The target was a YlxR domain-containing protein from Bacillota.

Target sequence: MKKKTPPMRICVGCGELCNKKEMLRIVASPEGTIAIDRTGKAAGRGAYIEPKAECFETAYKAKRLERSLKRAVSADIYENLKAELGLNEAE

Starting antibody Fv, numbered sequentially along each chain: VH: QVQLQQSGAELMNPGASVKISCKSTGYTFTDYYMEWVKQRPGHGLEWMGEIDPLEGNTNHNEKFKGKAIFTADASSNTAYMELSSLTSEDSAVYYCAREGNFGMGGFDYWGQGTLVTVSA VL: DVLMTQTPLSLPVSLGDQASISCRSSQTLDYNPDDSGLEWYLQKPGQSPKLLIYKASNRFSGVPDRVSGSGSGTDFTLKISRVEAEDLGVYYCFQDFPFPLTFGGGTKLEIK

Predicted structure:
Amino acid sequence: MKKKTPPMRICVGCGELCNKKEMLRIVASPEGTIAIDRTGKAAGRGAYIEPKAECFETAYKAKRLERSLKRAVSADIYENLKAELGLNEAE
Amino acid sequence: QVQLQQSGAELMNPGASVKISCKSTGYTFTDYYMEWVKQRPGHGLEWMGEIDPLEGNTNHNEKFKGKAIFTADASSNTAYMELSSLTSEDSAVYYCAREGNFGMGGFDYWGQGTLVTVSA
Amino acid sequence: DVLMTQTPLSLPVSLGDQASISCRSSQTLDYNPDDSGLEWYLQKPGQSPKLLIYKASNRFSGVPDRVSGSGSGTDFTLKISRVEAEDLGVYYCFQDFPFPLTFGGGTKLEIK
Repeated sequence: MKKKTPPMRICVGCGELCNKKEMLRIVASPEGTIAIDRTGKAAGRGAYIEPKAECFETAYKAKRLERSLKRAVSADIYENLKAELGLNEAE
Repeated sequence: QVQLQQSGAELMNPGASVKISCKSTGYTFTDYYMEWVKQRPGHGLEWMGEIDPLEGNTNHNEKFKGKAIFTADASSNTAYMELSSLTSEDSAVYYCAREGNFGMGGFDYWGQGTLVTVSA
Repeated sequence: DVLMTQTPLSLPVSLGDQASISCRSSQTLDYNPDDSGLEWYLQKPGQSPKLLIYKASNRFSGVPDRVSGSGSGTDFTLKISRVEAEDLGVYYCFQDFPFPLTFGGGTKLEIK
């Protein structure tokens, strides 16, 4: 029987299972480069986050990207993510 | 209940290749990374690498790059590891294990292990 | 690579004793004050490893209260308050950050 439910991933911000298509994928390449992956196909370990201020702030403060990607994540990466999610105005 | 069932023991000639399977039941296979771990007698446990079974993305311990290839078949809920160019150093028990909480909580379920013996 | 050093290599005990196993990492495993990427596994004879502790101190489901983990930074300890026969086997610590993931060398808990 073919599964009909959408692919689900945990949001690193809120910790809830969410539709993968509704989240942004951050990828750590095998070489350790961290970038936003809008294709969903970039090689490497992925983490997913809903595009919400609460989720970004929780992930940032609790270092949830580092935990999920198994990599150090610089403040610059977090600032780039915040900008890509359109959250800079909320500061 | 989560279960990981591995394929049976293999006796191999040097230079051959072997493919080990790890069949998952009791959870959504594509939701969790699958990890591979090597245990030689007297050498403890070594992490070999992992695969995202939904996307097919892999990460290797550099030591095992070129030795191990990880694949997954979502239609059969089965992960695979292929070992190539076998030598006596590859004689070991190999485990698959599921990574819990998307990296936030351990390898929570393990397969029973697959013994690979490479003849001298 | 992060080096994980366990002591002792062998820990002979009598049933009912307290047991204590040390694990030291070559770099900090702390993501934040409440999250150390340190896990403990038990491998009983003839079995696959089983997760006991994650995040340095959190017991996995089904692990008895007599098994506890503690520590932060680079120094971690597993304690068993009253050793029972089911606790015998090899204990491994494990770091889950950064790649490559690495295990300690193991500590065999065995009867004197």

All structures and effects on binding were computed from a model of the interface, not measured.

## Design 1: heavy E35D + N59W + G103E

In the starting design, which served as the first template, heavy Glu35 grazed target Arg45, and heavy Asn59 lightly touched target Gly44, Arg45 and Arg71. The backbone of heavy Gly103 hydrogen-bonded to target Arg67. Predicted binding was essentially unchanged, and the template was kept.

Asp35 made no lasting contact, Trp59 added packing that reached target Ser29 and Pro30, and Glu103 paired with target Arg64. The salt bridge from light Asp35 to target Arg67 disappeared, so gains and losses may have cancelled.

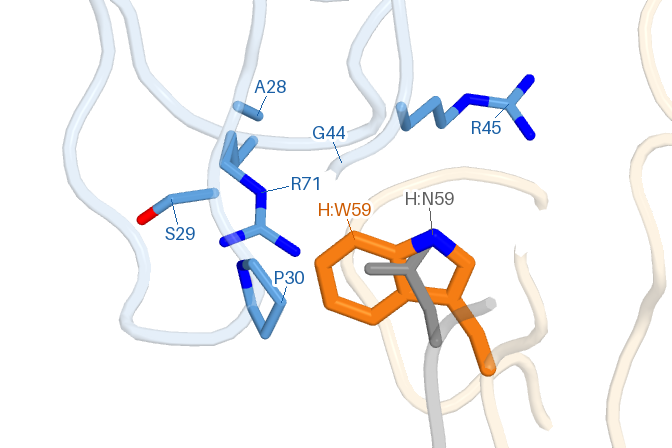
Heavy N59W near target Pro30, Gly44, Arg45 and Arg71, with the old side chain in gray, the new one in orange and target residues in blue. The close-ups each come from a single predicted structure, whose polar contacts are dashed; the text follows the consensus of the predictions, so the two can differ.

## Design 2: heavy T28W + E99T

Heavy Thr28 had no persistent contact, whereas Glu99 in CDR-H3 formed salt bridges with target Arg45 and Lys70. The design was predicted to bind worse and was set aside.

Trp28 lay against the target's N-terminus, but Thr99, short and uncharged, held neither former partner. The new packing probably could not repay the lost charge pairs, even though light Asp96 picked up target Lys70.

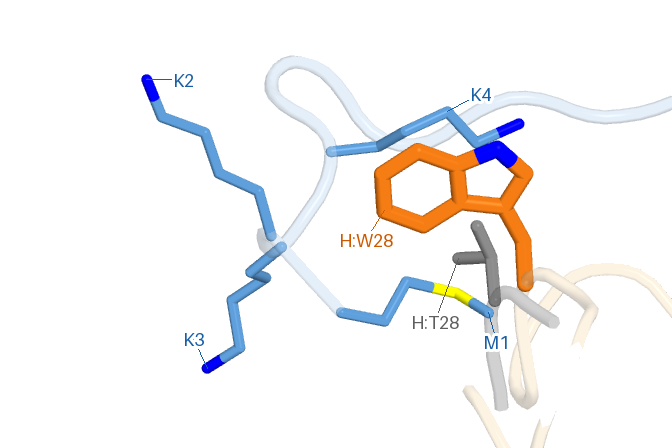
Heavy T28W beside target Met1, Lys2, Lys3 and Lys4.

## Design 3: heavy Y33P + heavy E50Y + light Y31E

Heavy Tyr33 rested on target Arg45 and hydrogen-bonded to the neighbouring Gly46 backbone, while heavy Glu50 paired with the same arginine. Light Tyr31 lay against target Glu66 and Arg67. By the score, this combination was far inferior to the template.

No reliable binding arrangement emerged, so new contacts could not be assessed. Removing both an aromatic and an acidic partner of Arg45 is a plausible cause, although the mutations were not separated.

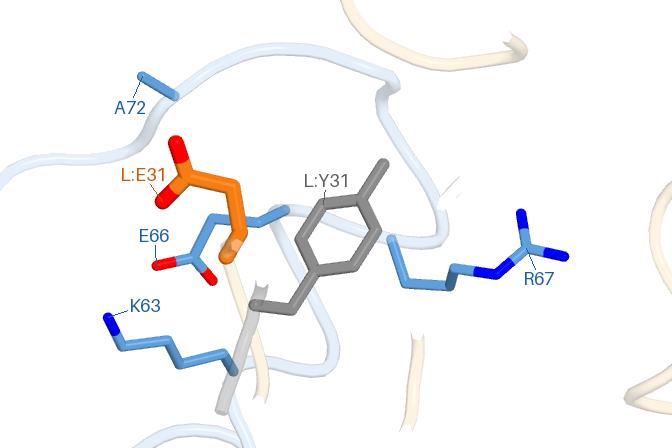
Light Y31E with target Lys63, Glu66, Arg67 and Ala72.

## Design 4: heavy E50M + light N32W + light F99L

Besides the Glu50 salt bridge, these mutations affected light Asn32, which hydrogen-bonded to the target Ala62 backbone, and light Phe99, which contacted target Arg45 and Lys70. The model predicted worse binding, and the template stood.

Trp32 spread over target Lys63, Glu66 and Arg67. However, Met50 only brushed Arg45, and Leu99 retained Lys70 alone. Weakened support for Arg45 was again a likely contributor.

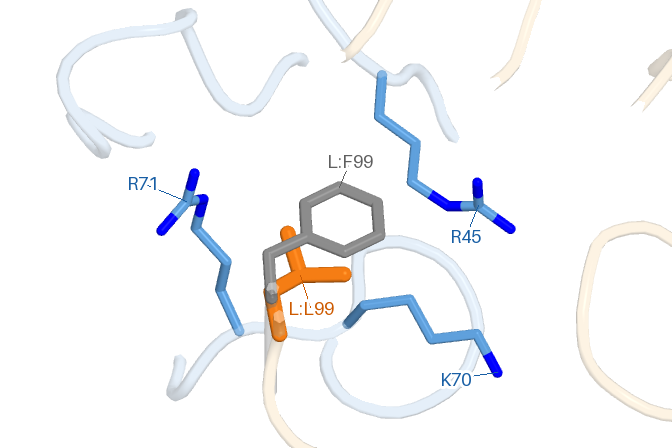
Light F99L with target Arg45, Lys70 and Arg71.

## Design 5: light Y31L

Light Tyr31, in CDR-L1, leaned on the target helix at Glu66 and Arg67. Its replacement was predicted to bind better, and this design became the template.

Leu31 kept the Arg67 contact, and neighbouring Asn32 now packed against target Ala62. The smaller side chain may have let the loop settle more snugly against the helix.

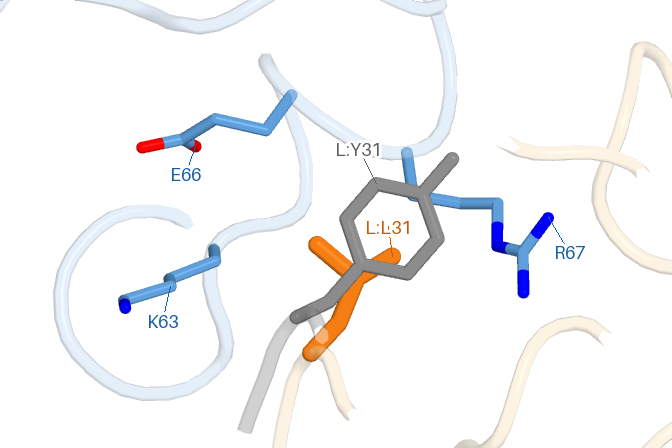
Light Y31L beside target Lys63, Glu66 and Arg67.

## Design 6: heavy T30N + heavy N59E + light D35N

Heavy Thr30 bound target Arg9 through its backbone, heavy Asn59 skimmed target Arg45 and Arg71, and light Asp35 formed a salt bridge with target Arg67. The result was inferior by the score and was not retained.

Asn30 preserved the backbone bond, and Glu59 paired with Arg71. Asn35 hydrogen-bonded to Arg67 and the target Ala62 backbone, but its neutral amide could not balance the arginine's charge, which may explain the decline.

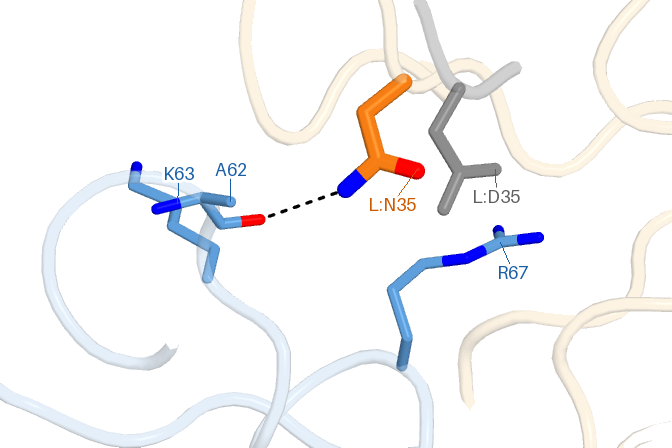
Light D35N with target Ala62, Lys63 and Arg67.

## Design 7: light D35T

Here light Asp35, the salt-bridge partner of target Arg67, was mutated alone. Predicted binding was worse than for the template.

Thr35 merely packed against the arginine, and heavy Asn57 also lost its contacts with target Ala43 and Gly44. Together with the asparagine variant, this suggested that the negative charge at light position 35 mattered.

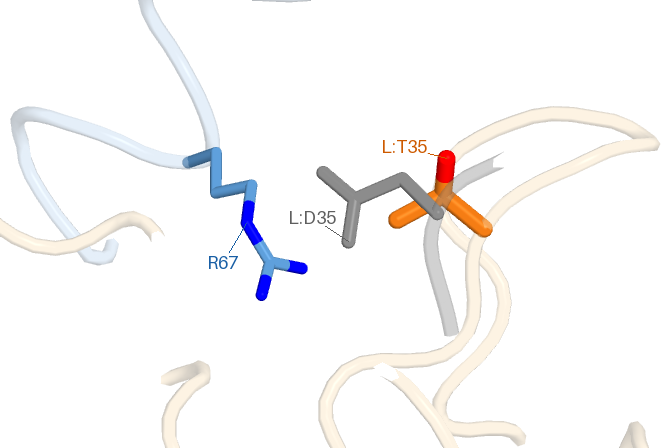
Light D35T beside target Arg67.

## Design 8: heavy E55D + light L31F + light N32L

Heavy Glu55 paired with target Lys20. Light Leu31 rested on target Arg67, and light Asn32 both touched and hydrogen-bonded to target Ala62. This design was predicted to bind much worse and was discarded.

The shorter Asp55 had no stable partner. Phe31 contacted target Lys63 and Glu66 in place of Arg67, while Leu32, lacking a polar side chain, gave up Ala62 for Lys63. A poorer fit of CDR-L1 may have contributed, but no single mutation could be blamed.

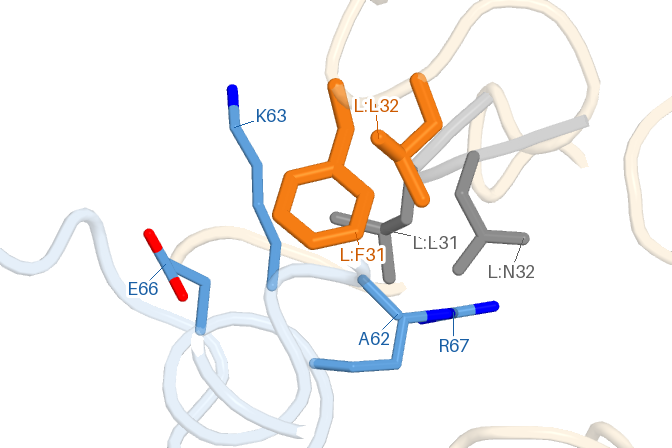
Light L31F + N32L with target Ala62, Lys63, Glu66 and Arg67.

## Design 9: heavy N57L + light L31D + light G37Y

Heavy Asn57 lay against target Ala43 and Gly44, hydrogen-bonding to the latter's backbone. Light Leu31 packed on target Arg67, which light Gly37 just reached. The design proved far inferior by the score, leaving the template in place.

The model could not place the antibody with confidence, so the cause remained uncertain. Leucine cannot reproduce the asparagine's hydrogen bond, Asp31 might be repelled by target Glu66, and tyrosine might not fit where glycine had been.

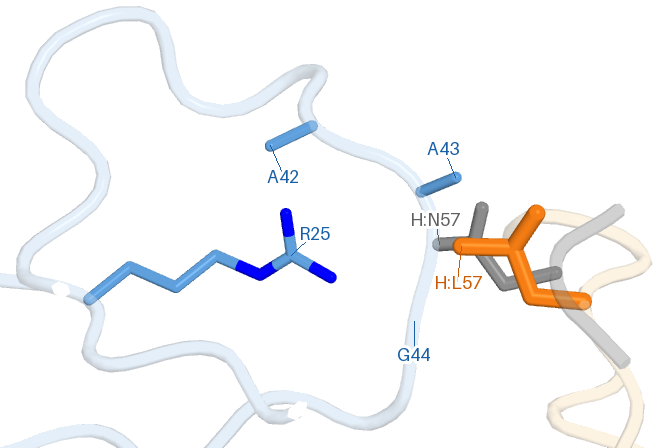
Heavy N57L with target Arg25, Ala42, Ala43 and Gly44.

## Design 10: heavy D31E

Heavy Asp31, in CDR-H1, packed against target Met8 and hydrogen-bonded to its backbone. Lengthening the acid made no appreciable difference to predicted binding, and the mutation was not adopted.

Glu31 only grazed target Met8 and Arg9, which implied that the original hydrogen bond contributed little.

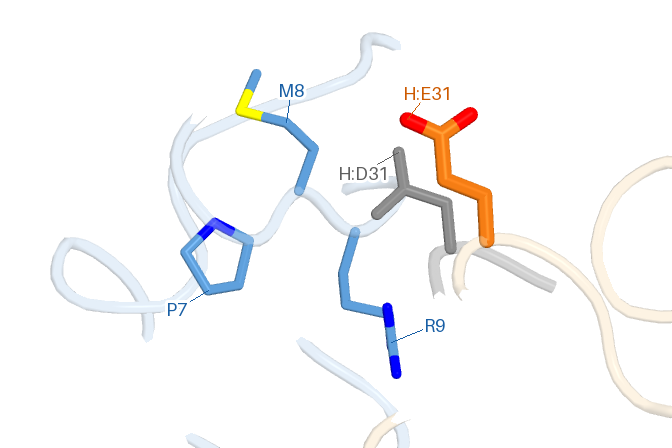
Heavy D31E near target Pro7, Met8 and Arg9.

## Design 11: heavy D31L + heavy E55D + light F97W

In the template, heavy Asp31 contacted target Met8, heavy Glu55 paired with target Lys20, and light Phe97 lay against target Glu66, Lys70 and Arg71. The combination was superior by the score, and all three mutations were carried forward.

Leu31 packed on target Met8 and Leu17, a nonpolar patch that should suit leucine better than an acid. Trp97 covered Lys70 and Arg71, while Asp55 lost Lys20 and only approached target Arg9 and Arg25. Credit could not be divided, but E55D, also present in design 8, was evidently tolerable here.

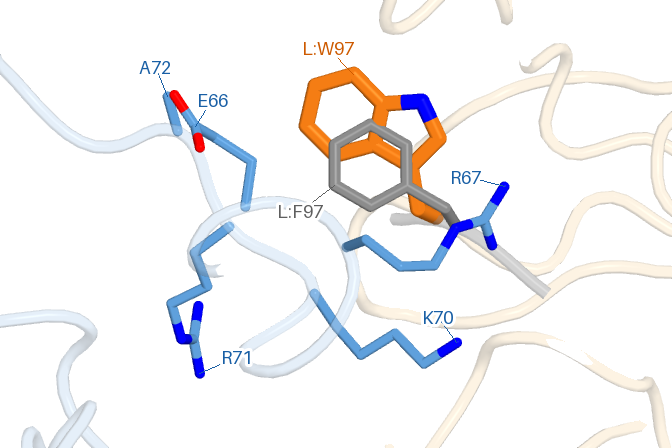
Light F97W with target Glu66, Arg67, Lys70, Arg71 and Ala72.

## Design 12: heavy G100A

Heavy Gly100, in CDR-H3, had no sustained contact with the target. The alanine variant was predicted to bind about as well, so glycine stayed.

Ala100 likewise made no contact. Heavy Met104 gained packing on target Arg64, without evident benefit.

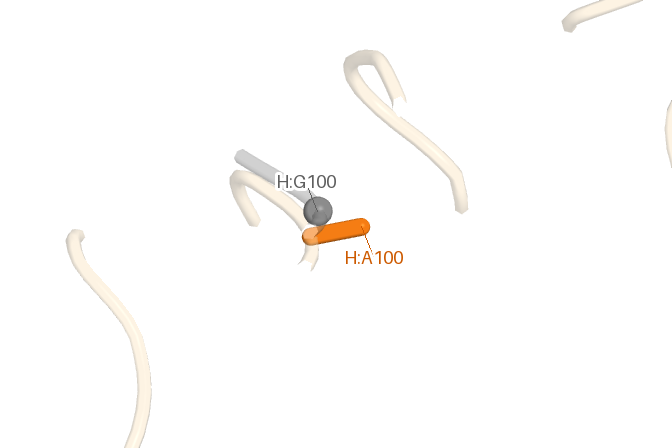
Heavy G100A, with no target residue close enough to be drawn.

## Design 13: heavy L54Q + light G37A

Heavy Leu54, in CDR-H2, rested on target Pro7 and Arg9, and light Gly37 had marginal contact with target Arg67. Predicted binding was better, and the pair entered the template.

Gln54 kept the packing on Arg9 and added hydrogen bonds to target Lys20 and the Met8 backbone. Heavy Asp55 now paired with Arg9, although heavy Thr30 lost its bond there, and light Trp97 bonded to the target Glu66 backbone. Ala37 remained peripheral. The polar network around Gln54 was the likelier source of the gain, though neither mutation was tested alone.

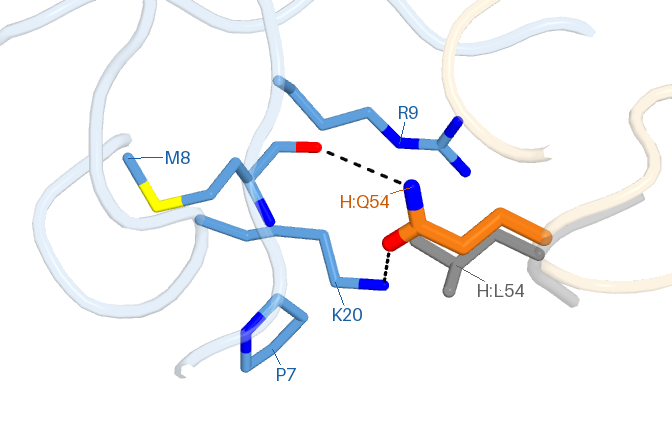
Heavy L54Q with target Pro7, Met8, Arg9 and Lys20.

## Design 14: light W97Q + F99E

In CDR-L3, Trp97 packed on target Glu66 and Lys70 and hydrogen-bonded to the backbones of Glu66 and Arg71. Phe99 lay against target Arg45 and Lys70, sharing a backbone hydrogen bond with the latter. The double mutant was predicted to bind far worse and was dropped.

Both new residues still touched Lys70, and Glu99 paired with Arg71, but those hydrogen bonds and the Arg45 packing vanished. An added charge apparently could not replace aromatic rings, which can lie along lysine and arginine side chains.

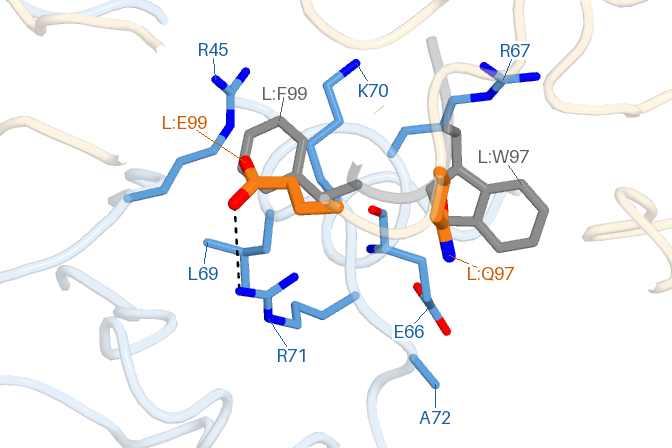
Light W97Q + F99E with target Arg45, Glu66, Arg67, Lys70 and Arg71.

## Design 15: heavy L31T + light S36V

Heavy Leu31 spanned target Met8 and Leu17, while light Ser36 scarcely reached target Arg67. By the score, the design was inferior to the template.

Thr31 touched Met8 but not Leu17, and Val36 stayed marginal. At target Arg9, heavy Thr30 regained its bond while heavy Asp55 lost its salt bridge. Reduced nonpolar coverage at position 31 probably contributed to the decline.

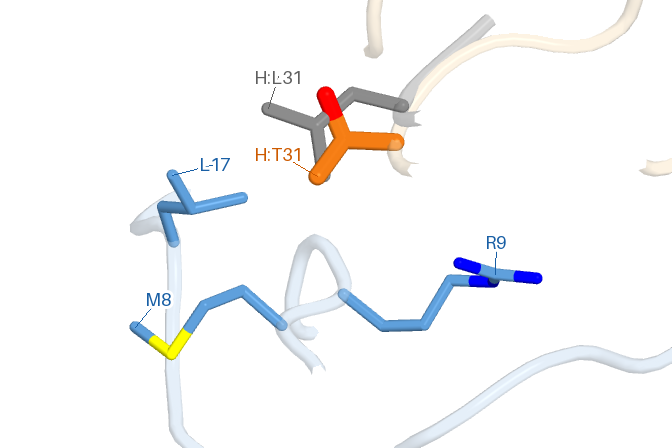
Heavy L31T with target Met8, Arg9 and Leu17.

## The final design and the target's preferences

Design 13 was the best overall, carrying heavy D31L + L54Q + E55D and light Y31L + G37A + F97W. Its interface was modelled with confidence, and it was predicted to bind far better than the starting antibody.

Final sequence: VH: QVQLQQSGAELMNPGASVKISCKSTGYTFTLYYMEWVKQRPGHGLEWMGEIDPQDGNTNHNEKFKGKAIFTADASSNTAYMELSSLTSEDSAVYYCAREGNFGMGGFDYWGQGTLVTVSA VL: DVLMTQTPLSLPVSLGDQASISCRSSQTLDLNPDDSALEWYLQKPGQSPKLLIYKASNRFSGVPDRVSGSGSGTDFTLKISRVEAEDLGVYYCFQDWPFPLTFGGGTKLEIK

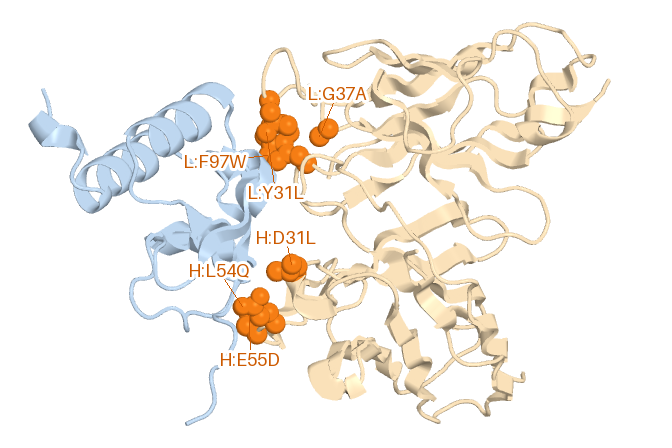
The final complex, with the target in pale blue, the binder in pale orange and side chains that differ from the start as orange spheres.

The predictions favored acids facing the target's basic residues: heavy Glu50 and Glu99 at Arg45, Glu99 also at Lys70, heavy Asp52 and Asp55 at Arg9, and light Asp35 and Asp96 at Arg67. They also favored aromatic packing from heavy Tyr33 and light Trp97 and Phe99 around target Arg45 and Lys70. Leucine suited light position 31, against target Arg67, and heavy position 31, against target Met8 and Leu17. Amides at heavy 54, heavy 57 and light 32 bonded to the target backbone at Met8, Gly44 and Ala62, respectively.

Of these preferences, only light Leu31 and Asp35 were supported by single mutations; the rest were inferred from combinations or modelled contacts. The predictions argued against neutralizing the acids at target Arg45 and Arg67, replacing the CDR-L3 aromatics, or adding bulk to CDR-L1. New contacts with the target's N-terminus or Arg71 did not rescue designs that gave up established interactions.